Q: What surface of the target does this antibody Fv cover?

A: It covers a helical stretch and neighbouring loops of a PAS/PAC sensor hybrid histidine kinase from Caballeronia. All structures and binding changes here are computed predictions, not observations.

Q: The target sequence is: MKKILFVDDSRDTADALRDIASELGHVGAVAYNGASAVDAAASETFDVIFLDLMLPDADGVTVCLEIRKGRSKSARIVALTGSNELIDKSQQCIDEWVLKPLYMDQLERLLS

The starting design is: VH: QVQLVQSGAEVKKPGASVKVSCKASGYNFKNQVMNWMRQAPGQGLEWMGWIIVFRGTTTYADKFQGRVTFTLDTSISTAYMELSRLRSDDTAVYYCARDVVYGPQLVIEYWGQGTLVTVSS VL: DVVMTQSPLSLPVTLGQPASISCRSSQSLLHSNGKNYLHWYLQKPGQSPQLLIYLGSNRASGVPDRFSGSGSGTDFTLKISRVEAEDVGVYYCMQDLEPPNTFGQGTKLEIK

Predicted starting complex, target first:
């Protein structure tokens, strides 16, 4: 059983992933922007964070760096990206990159 | 090449305030955490707190709560530490320092040159 | 607050001989991610501190291999296999698992 945070500005997407995580026997939470993701990760310890890199208030790498200073600093952070764009060394903050959309088999694998 | 350049030494009287600047270069200032430490003459290092540049979120060590303020001017890539109601035991070298990503963790690695603040009557 | 206790506080060493510095924390620095949030710094005379060892045992970039860190949980050791003149200064351990970040008292290494 893992504690998982899903960060995506699409409420339907984030809520669906959280519901699937619950069906798989995990505890899921959601955040719909960078600021609420940082607040959630600071208020409890998450094992895995799925982080959309395109958030309305911040880029996802910036959110990742702040998470690494809080209670969830040990979380496995999986970035969700819409492109294969190269980004700089600060991306070492992120453990793994996955292209959107995140499919069910990928979610099961990443949580196993 | 990351550099942190601090403002010059200051002499203050008890009860005054001091504001130390820390100008950053060689990295993206907005994506970082800036730490502040001090070291009294002949003594060890003491962590004062940090500011997270993204939202300006501060964490202060309890000892300094109510007397210290960290601020930022992102337009000139500069962090500030202000300490008020100075006492003689606030005489110290004050350091700014930033974290480096040692994947995926953050570790304090780059330090400014230090700023001597002397509090005497 | 996590209390960091170093020993010895003064360490006179003959040039070319080994040196060993101990650091003990009042609570475990081993996180559930398997990492020890314990770092070693050297402050040479008149200089700012420089990072030597991060996360218990990893040498920072440019640090000679005669420096090594070991230990886990509450007990940590910094070793210098053969002390050189440039190693003179004050050595600090520091924890950043729990705010406030705290330093040991320092160990002053001198050449005899």
């Amino acid at each position: 059983m893992k504690k998982i945070l899903f960060v995506d500005d699409s409420r339907d997407t984030a809520d669906a992933l959280r519901d699937i995580a619950s069906e798989l026997g995990h505890v899921g939470a959601v955040a719909y922007n960078g600021a609420s993701a940082v607040d959630a990760a600071a208020s409890e310890t998450f094992d895995v964070i799925f982080l959309d890199l395109m958030l309305p208030d911040a880029d996802g790498v910036t959110v990742c760096l702040e998470i690494r200073k809080g209670r969830s600093k040990s979380a496995r952070i999986v970035a969700l990206t819409g492109s294969n764009e190269l980004i700089d060394k600060s991306q070492q903050c992120i453990d793994e990159w996955v292209l959107k959309p995140l499919y069910m088999d990928q979610l099961e694998r990443l949580l196993s | 090449q990351v550099q942190l350049v601090q403002s010059g030494a200051e002499v203050k009287k008890p009860g005054a305030s001091v504001k130390v600047s820390c100008k950053a270069s060689g990295y993206n200032f907005k994506n970082q955490v800036m730490n502040w430490m001090r070291q009294a003459p002949g003594q060890g290092l003491e962590w004062m707190g940090w500011i997270i540049v993204f939202r300006g979120t501060t964490t202060y060590a309890d000892k300094f709560q109510g007397r210290v303020t960290f601020t930022l001017d992102t337009s000139i890539s500069t962090a500030y530490m202000e300490l008020s109601r100075l006492r003689s035991d606030d005489t110290a070298v004050y350091y700014c320092a930033r974290d480096v990503v040692y994947g995926p963790q953050l570790v304090i690695e780059y330090w400014g040159q230090g700023t001597l603040v002397t509090v005497s009557s | 607050d996590v209390v960091m206790t170093q020993s010895p506080l003064s360490l006179p060493v003959t040039l070319g001989q080994p040196a060993s510095i101990s650091c003990r924390s009042s609570q475990s620095l081993l996180h559930s991610n398997g990492k020890n949030y314990l770092h070693w710094y050297l402050q040479k005379p008149g200089q700012s501190p420089q990072l030597l060892i991060y996360l218990g045992s990893n040498r920072a970039s440019g640090v000679p291999d005669r420096f090594s860190g070991s230990g886990s949980g509450t007990d940590f050791t910094l070793k210098i296999s053969r002390v050189e003149a440039e190693d003179v200064g004050v050595y600090y351990c520091m924890q950043d698992l729990e705010p406030p970040n705290t330093f040991g008292q320092g160990t002053k290494l001198e050449i005899k």

Numbering sequentially along each chain, which target residues meet the antibody?

A: Mainly T62, L65, E66, R68 and K69 on the helix, K73, S74, Q92 and C93 in loops, and a patch formed by A35, V38 and D39. Each design is compared with the template, the best design so far.

Q: Summarise the binding consequence of heavy-chain R55G.

A: Reduced predicted binding. This CDR-H2 arginine forms a salt bridge with target D39, rests against V38 and hydrogen-bonds to the A35 backbone. Glycine has no side chain to do this, though the design has no reliable pose to confirm the cause.

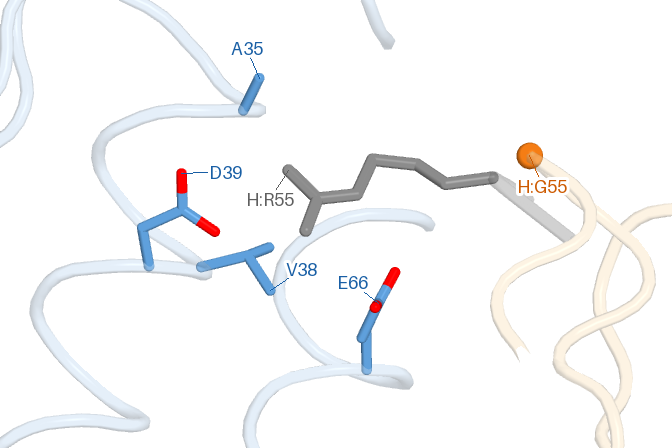
Heavy-chain R55G is laid onto the template's pose, with the old residue gray, the new one orange and target A35, V38, D39 and E66 blue. Here and below, any dashes link polar atoms that lie close in one sampled model; the text counts only contacts that most of the models share.

Q: How does heavy-chain D99Y+Q105D compare with the template?

A: Its predicted affinity falls far short. In CDR-H3, D99 pairs with the charge of target K69, and Q105 hydrogen-bonds to the target K73 backbone. Both links may be lost, but the new arrangement is uncertain and the two effects cannot be separated.

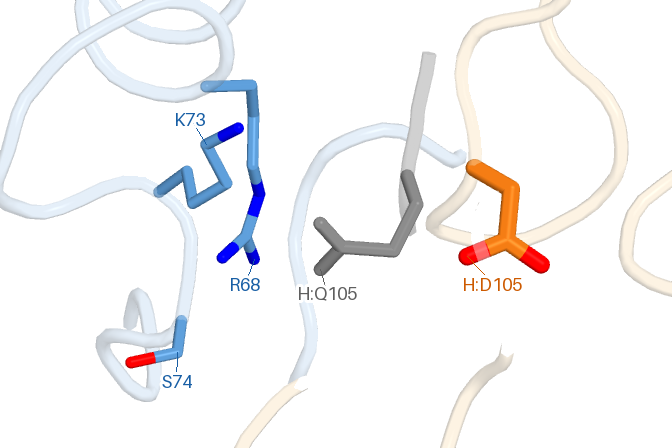
Heavy-chain Q105D is shown with target R68, K73 and S74.

Q: What's the binding outcome of heavy-chain L106A?

A: A large predicted reduction. This CDR-H3 leucine lies against target R68 and K69, whose long carbon stems offer nonpolar surface. Alanine is probably too short to cover them, although its placement is unresolved.

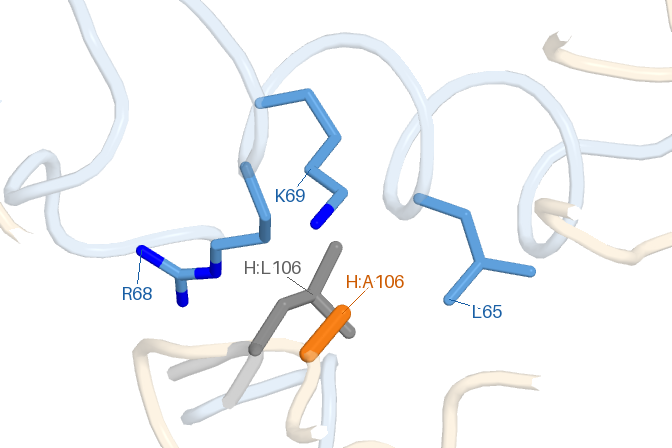
Heavy-chain L106A appears beside target L65, R68 and K69.

Q: I only want mutations that improve binding. Does heavy-chain W50Y+R55Y qualify?

A: It doesn't; predicted binding goes down. W50 in CDR-H2 sets its broad ring against target K69. The tyrosines shrink that ring and remove the charge facing target D39. Either could matter, and no dependable structure emerges.

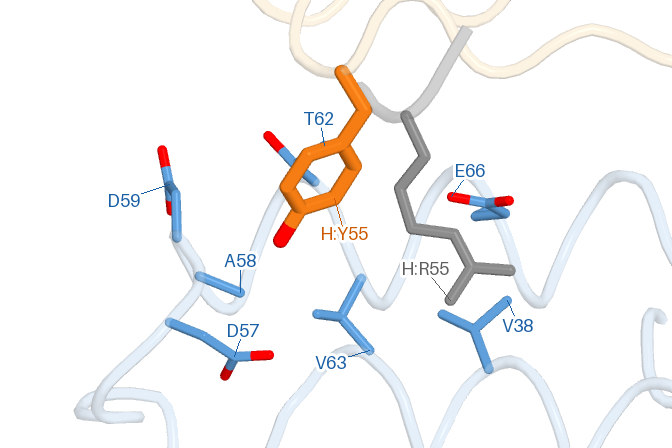
Heavy-chain R55Y is drawn among target residues including V38, D59, T62 and E66.

Q: Summarise the effect of light-chain Y37D.

A: Weaker modelled binding. The CDR-L1 tyrosine leans on target K73. An acid might seem a natural partner for lysine, but short aspartate probably gives up the ring's packing. Where it settles is unclear.

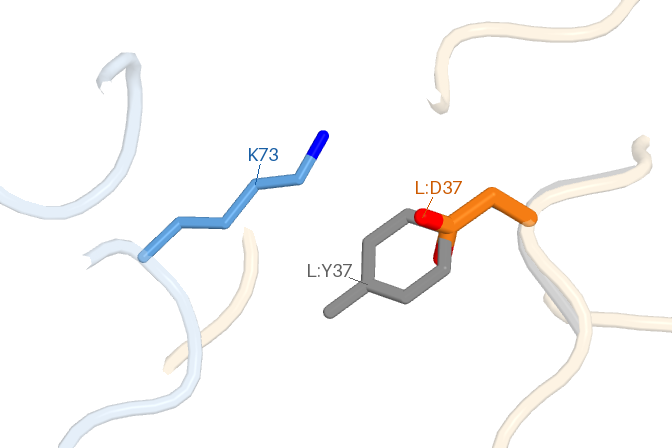
Light-chain Y37D is laid onto the template's pose beside target K73.

Q: How does heavy-chain D99I compare?

A: It falls far below the template in predicted affinity. Isoleucine cannot make the salt bridge to target K69. The new geometry is uncertain, but this single mutation suggests that the charge pair matters greatly.

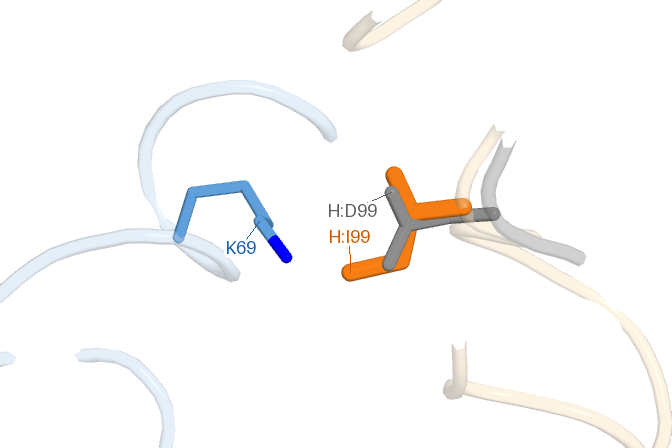
Heavy-chain D99I is overlaid on the template's pose near target K69.

Q: What's the outcome of heavy-chain R55L + light-chain Y37W?

A: A reduction in predicted binding. Leucine cannot pair with target D39 as arginine does, and tryptophan may fit target K73 less well than tyrosine. Without a trustworthy pose, either explanation is tentative.

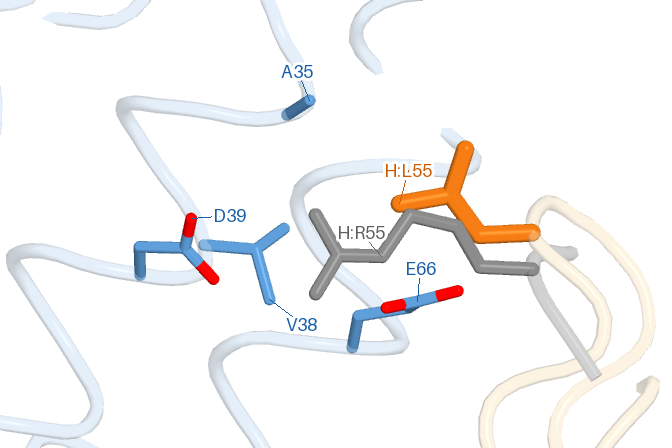
Heavy-chain R55L is shown with target A35, V38, D39 and E66.

Q: Does heavy-chain R55K qualify as an improvement?

A: No; computed binding drops. Lysine keeps the positive charge, so this template seems to depend on arginine's reach or its forked hydrogen-bonding tip near target A35 and D39. Lysine's own contacts cannot be assigned.

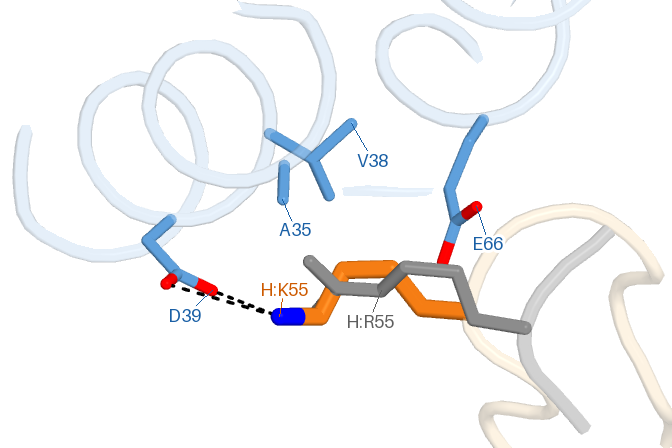
Heavy-chain R55K appears with target A35, V38, D39 and E66.

Q: Summarise what heavy-chain P104D does.

A: It reduces predicted binding. This CDR-H3 proline nestles against target R68 and C93, and its backbone hydrogen-bonds to R68. Aspartate's charge may be unwelcome near target D95, but no firm pose supports that inference.

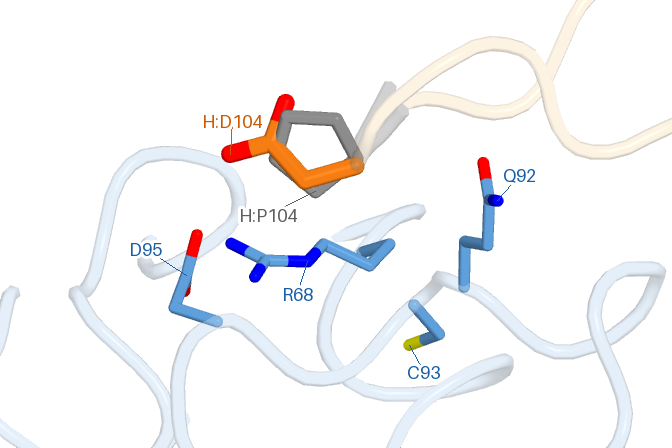
Heavy-chain P104D is drawn with target R68, Q92, C93 and D95.

Q: How does heavy-chain P104T compare with the template?

A: It matches it closely in predicted affinity. Threonine keeps the backbone bond to target R68 and the C93 contact, while trading packing against R68 for D95. Proline's ring therefore seems dispensable. The starting design remains the template.

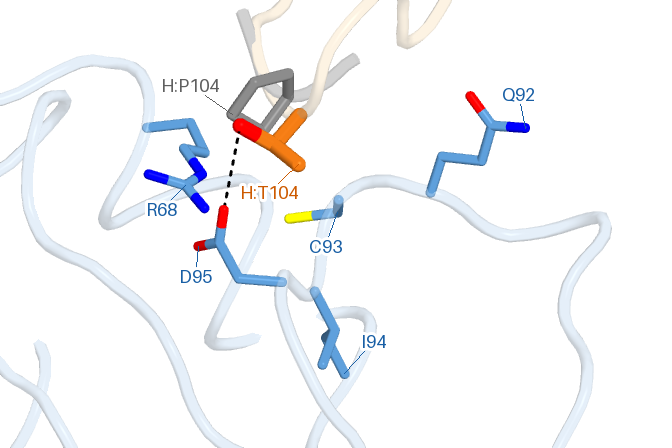
Heavy-chain P104T is shown with target R68, Q92, C93, I94 and D95.

Q: What's the binding outcome of light-chain H31L?

A: A large predicted improvement. Histidine at this CDR-L1 position touches only target S74, whereas leucine touches K73 as well. Its nonpolar branch probably suits the lysine's carbon stem. This design becomes the template.

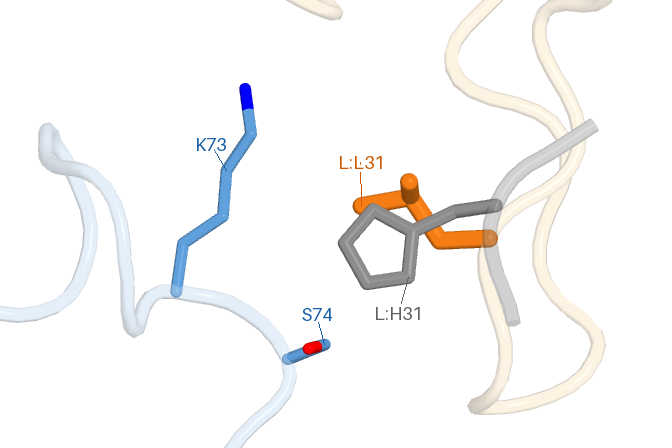
Light-chain H31L appears beside target K73 and S74.

Q: Does heavy-chain F54G + light-chain L97K make the cut?

A: It does; predicted binding goes up. In the current template, heavy-chain F54 contacts target G34, V38, A58, T62 and V63, while glycine only grazes T62. Light-chain position 97, in CDR-L3, keeps its backbone bond to target K73.

Elsewhere, heavy-chain N31 gains a hydrogen bond to target D59 and contact with V61. Heavy-chain R55 loses its bridge to target D39 and meets T62, and heavy-chain I52 loses touch with target K69. Removing the ring may let the loops resettle, but neither mutation can be credited alone. Both carry forward.

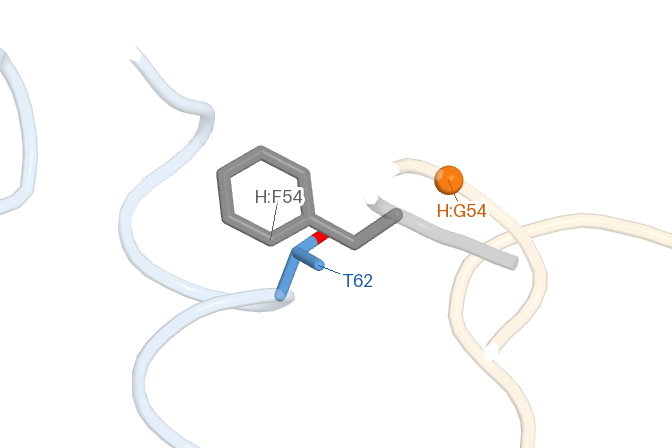
Heavy-chain F54G is shown near target T62, with the old binder laid onto the new pose.

Q: Summarise the consequence of heavy-chain R55S.

A: Enhanced predicted binding. Arginine now lies along target A58, T62 and E66, forming a salt bridge with E66. Serine replaces this with a hydrogen bond to E66, and heavy-chain N31 loses its bond to target D59. These contacts alone don't explain the gain. A small polar residue may suit the altered loop, whereas the earlier replacements sit beside heavy-chain F54. Serine joins the template.

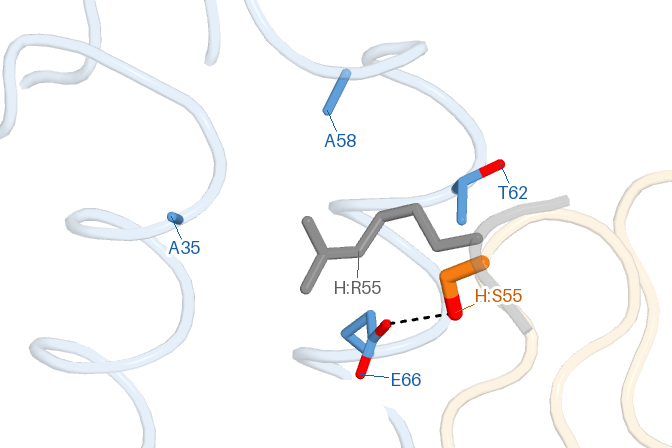
Heavy-chain R55S is drawn with target A35, A58, T62 and E66.

Q: How does heavy-chain S55D compare with that template?

A: It falls far short in modelled affinity. Aspartate touches target T62 but puts a negative charge beside E66, where serine offers a hydrogen bond, so repulsion is the likely cause. Heavy-chain P104 also loses contact with target C93.

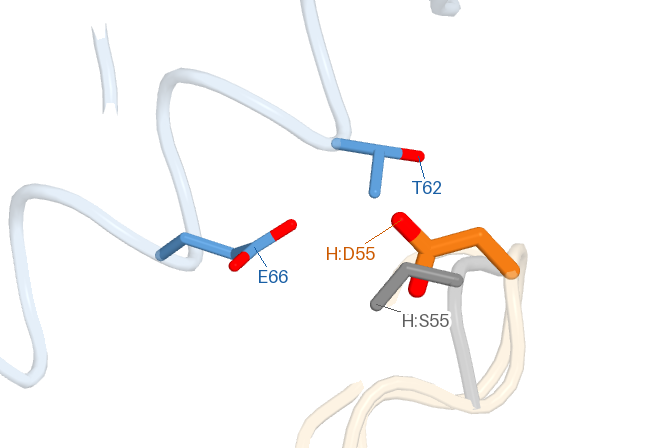
Heavy-chain S55D appears with target T62 and E66.

Q: What's the outcome of heavy-chain W50D?

A: A predicted reduction. Aspartate still touches target K69 and adds a salt bridge, but heavy-chain D99 loses its own bridge to that lysine, and heavy-chain V101 loses contact with target Q91. The new charge pair apparently cannot replace tryptophan's broad face.

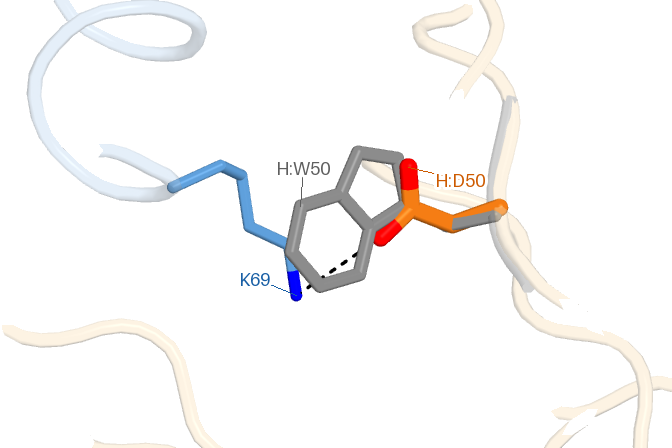
Heavy-chain W50D is shown beside target K69.

Q: Does heavy-chain W50E+S55N qualify?

A: It doesn't; expected binding goes down. Glutamate keeps contact with target K69 and pairs with its charge, while asparagine retains the hydrogen bond to target E66 and touches T62. Heavy-chain N31 loses its bond to T62. Losing tryptophan may again be the cost, though asparagine could contribute.

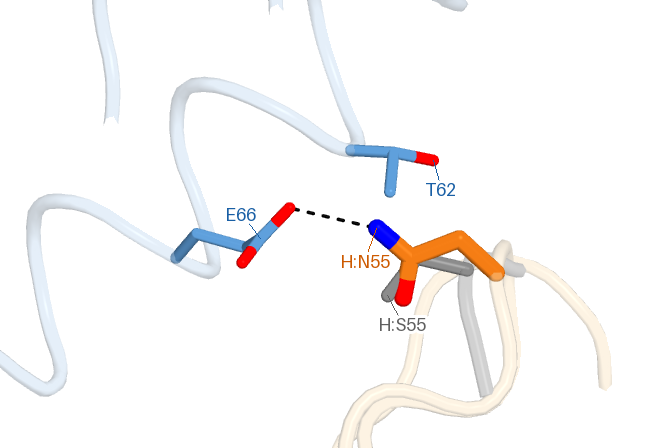
Heavy-chain S55N is drawn with target T62 and E66.

Q: Which design is best overall?

A: The one with heavy-chain F54G+R55S and light-chain H31L+L97K, predicted to bind far better than the start.

Its sequence is: VH: QVQLVQSGAEVKKPGASVKVSCKASGYNFKNQVMNWMRQAPGQGLEWMGWIIVGSGTTTYADKFQGRVTFTLDTSISTAYMELSRLRSDDTAVYYCARDVVYGPQLVIEYWGQGTLVTVSS VL: DVVMTQSPLSLPVTLGQPASISCRSSQSLLLSNGKNYLHWYLQKPGQSPQLLIYLGSNRASGVPDRFSGSGSGTDFTLKISRVEAEDVGVYYCMQDKEPPNTFGQGTKLEIK

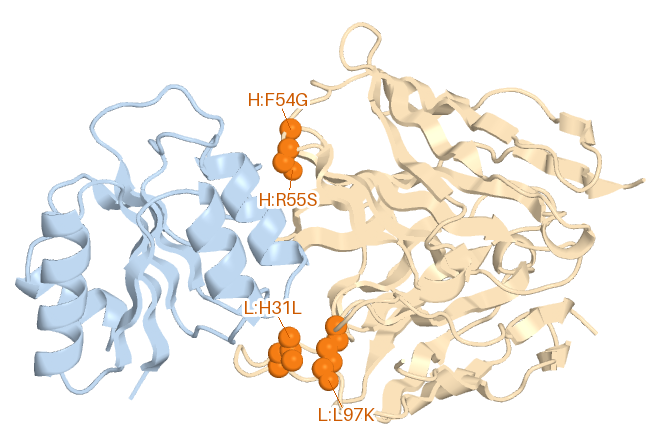
The whole final complex shows the target pale blue, the binder pale orange and the side chains that differ from the start as orange spheres.

Q: What does this target want from a binder?

A: The predictions favor surrounding target K69 with an aspartate at heavy-chain 99, tryptophan at heavy-chain 50 and leucine at heavy-chain 106. Around target K73, they favor packing from light-chain L31 and Y37, alongside backbone hydrogen bonds from light-chain 96 and 97.

Facing target E66, they favor serine at heavy-chain 55 once heavy-chain G54 and light-chain K97 are present. Heavy-chain 104 accepts proline or threonine, both keeping the backbone bond to target R68.

They disfavor removing the charge at heavy-chain 99, shortening heavy-chain 106, or placing acids at heavy-chain 50, 55 or 104 or light-chain 37. The target's lysines appear to need packing along their stems as well as a well-placed opposite charge.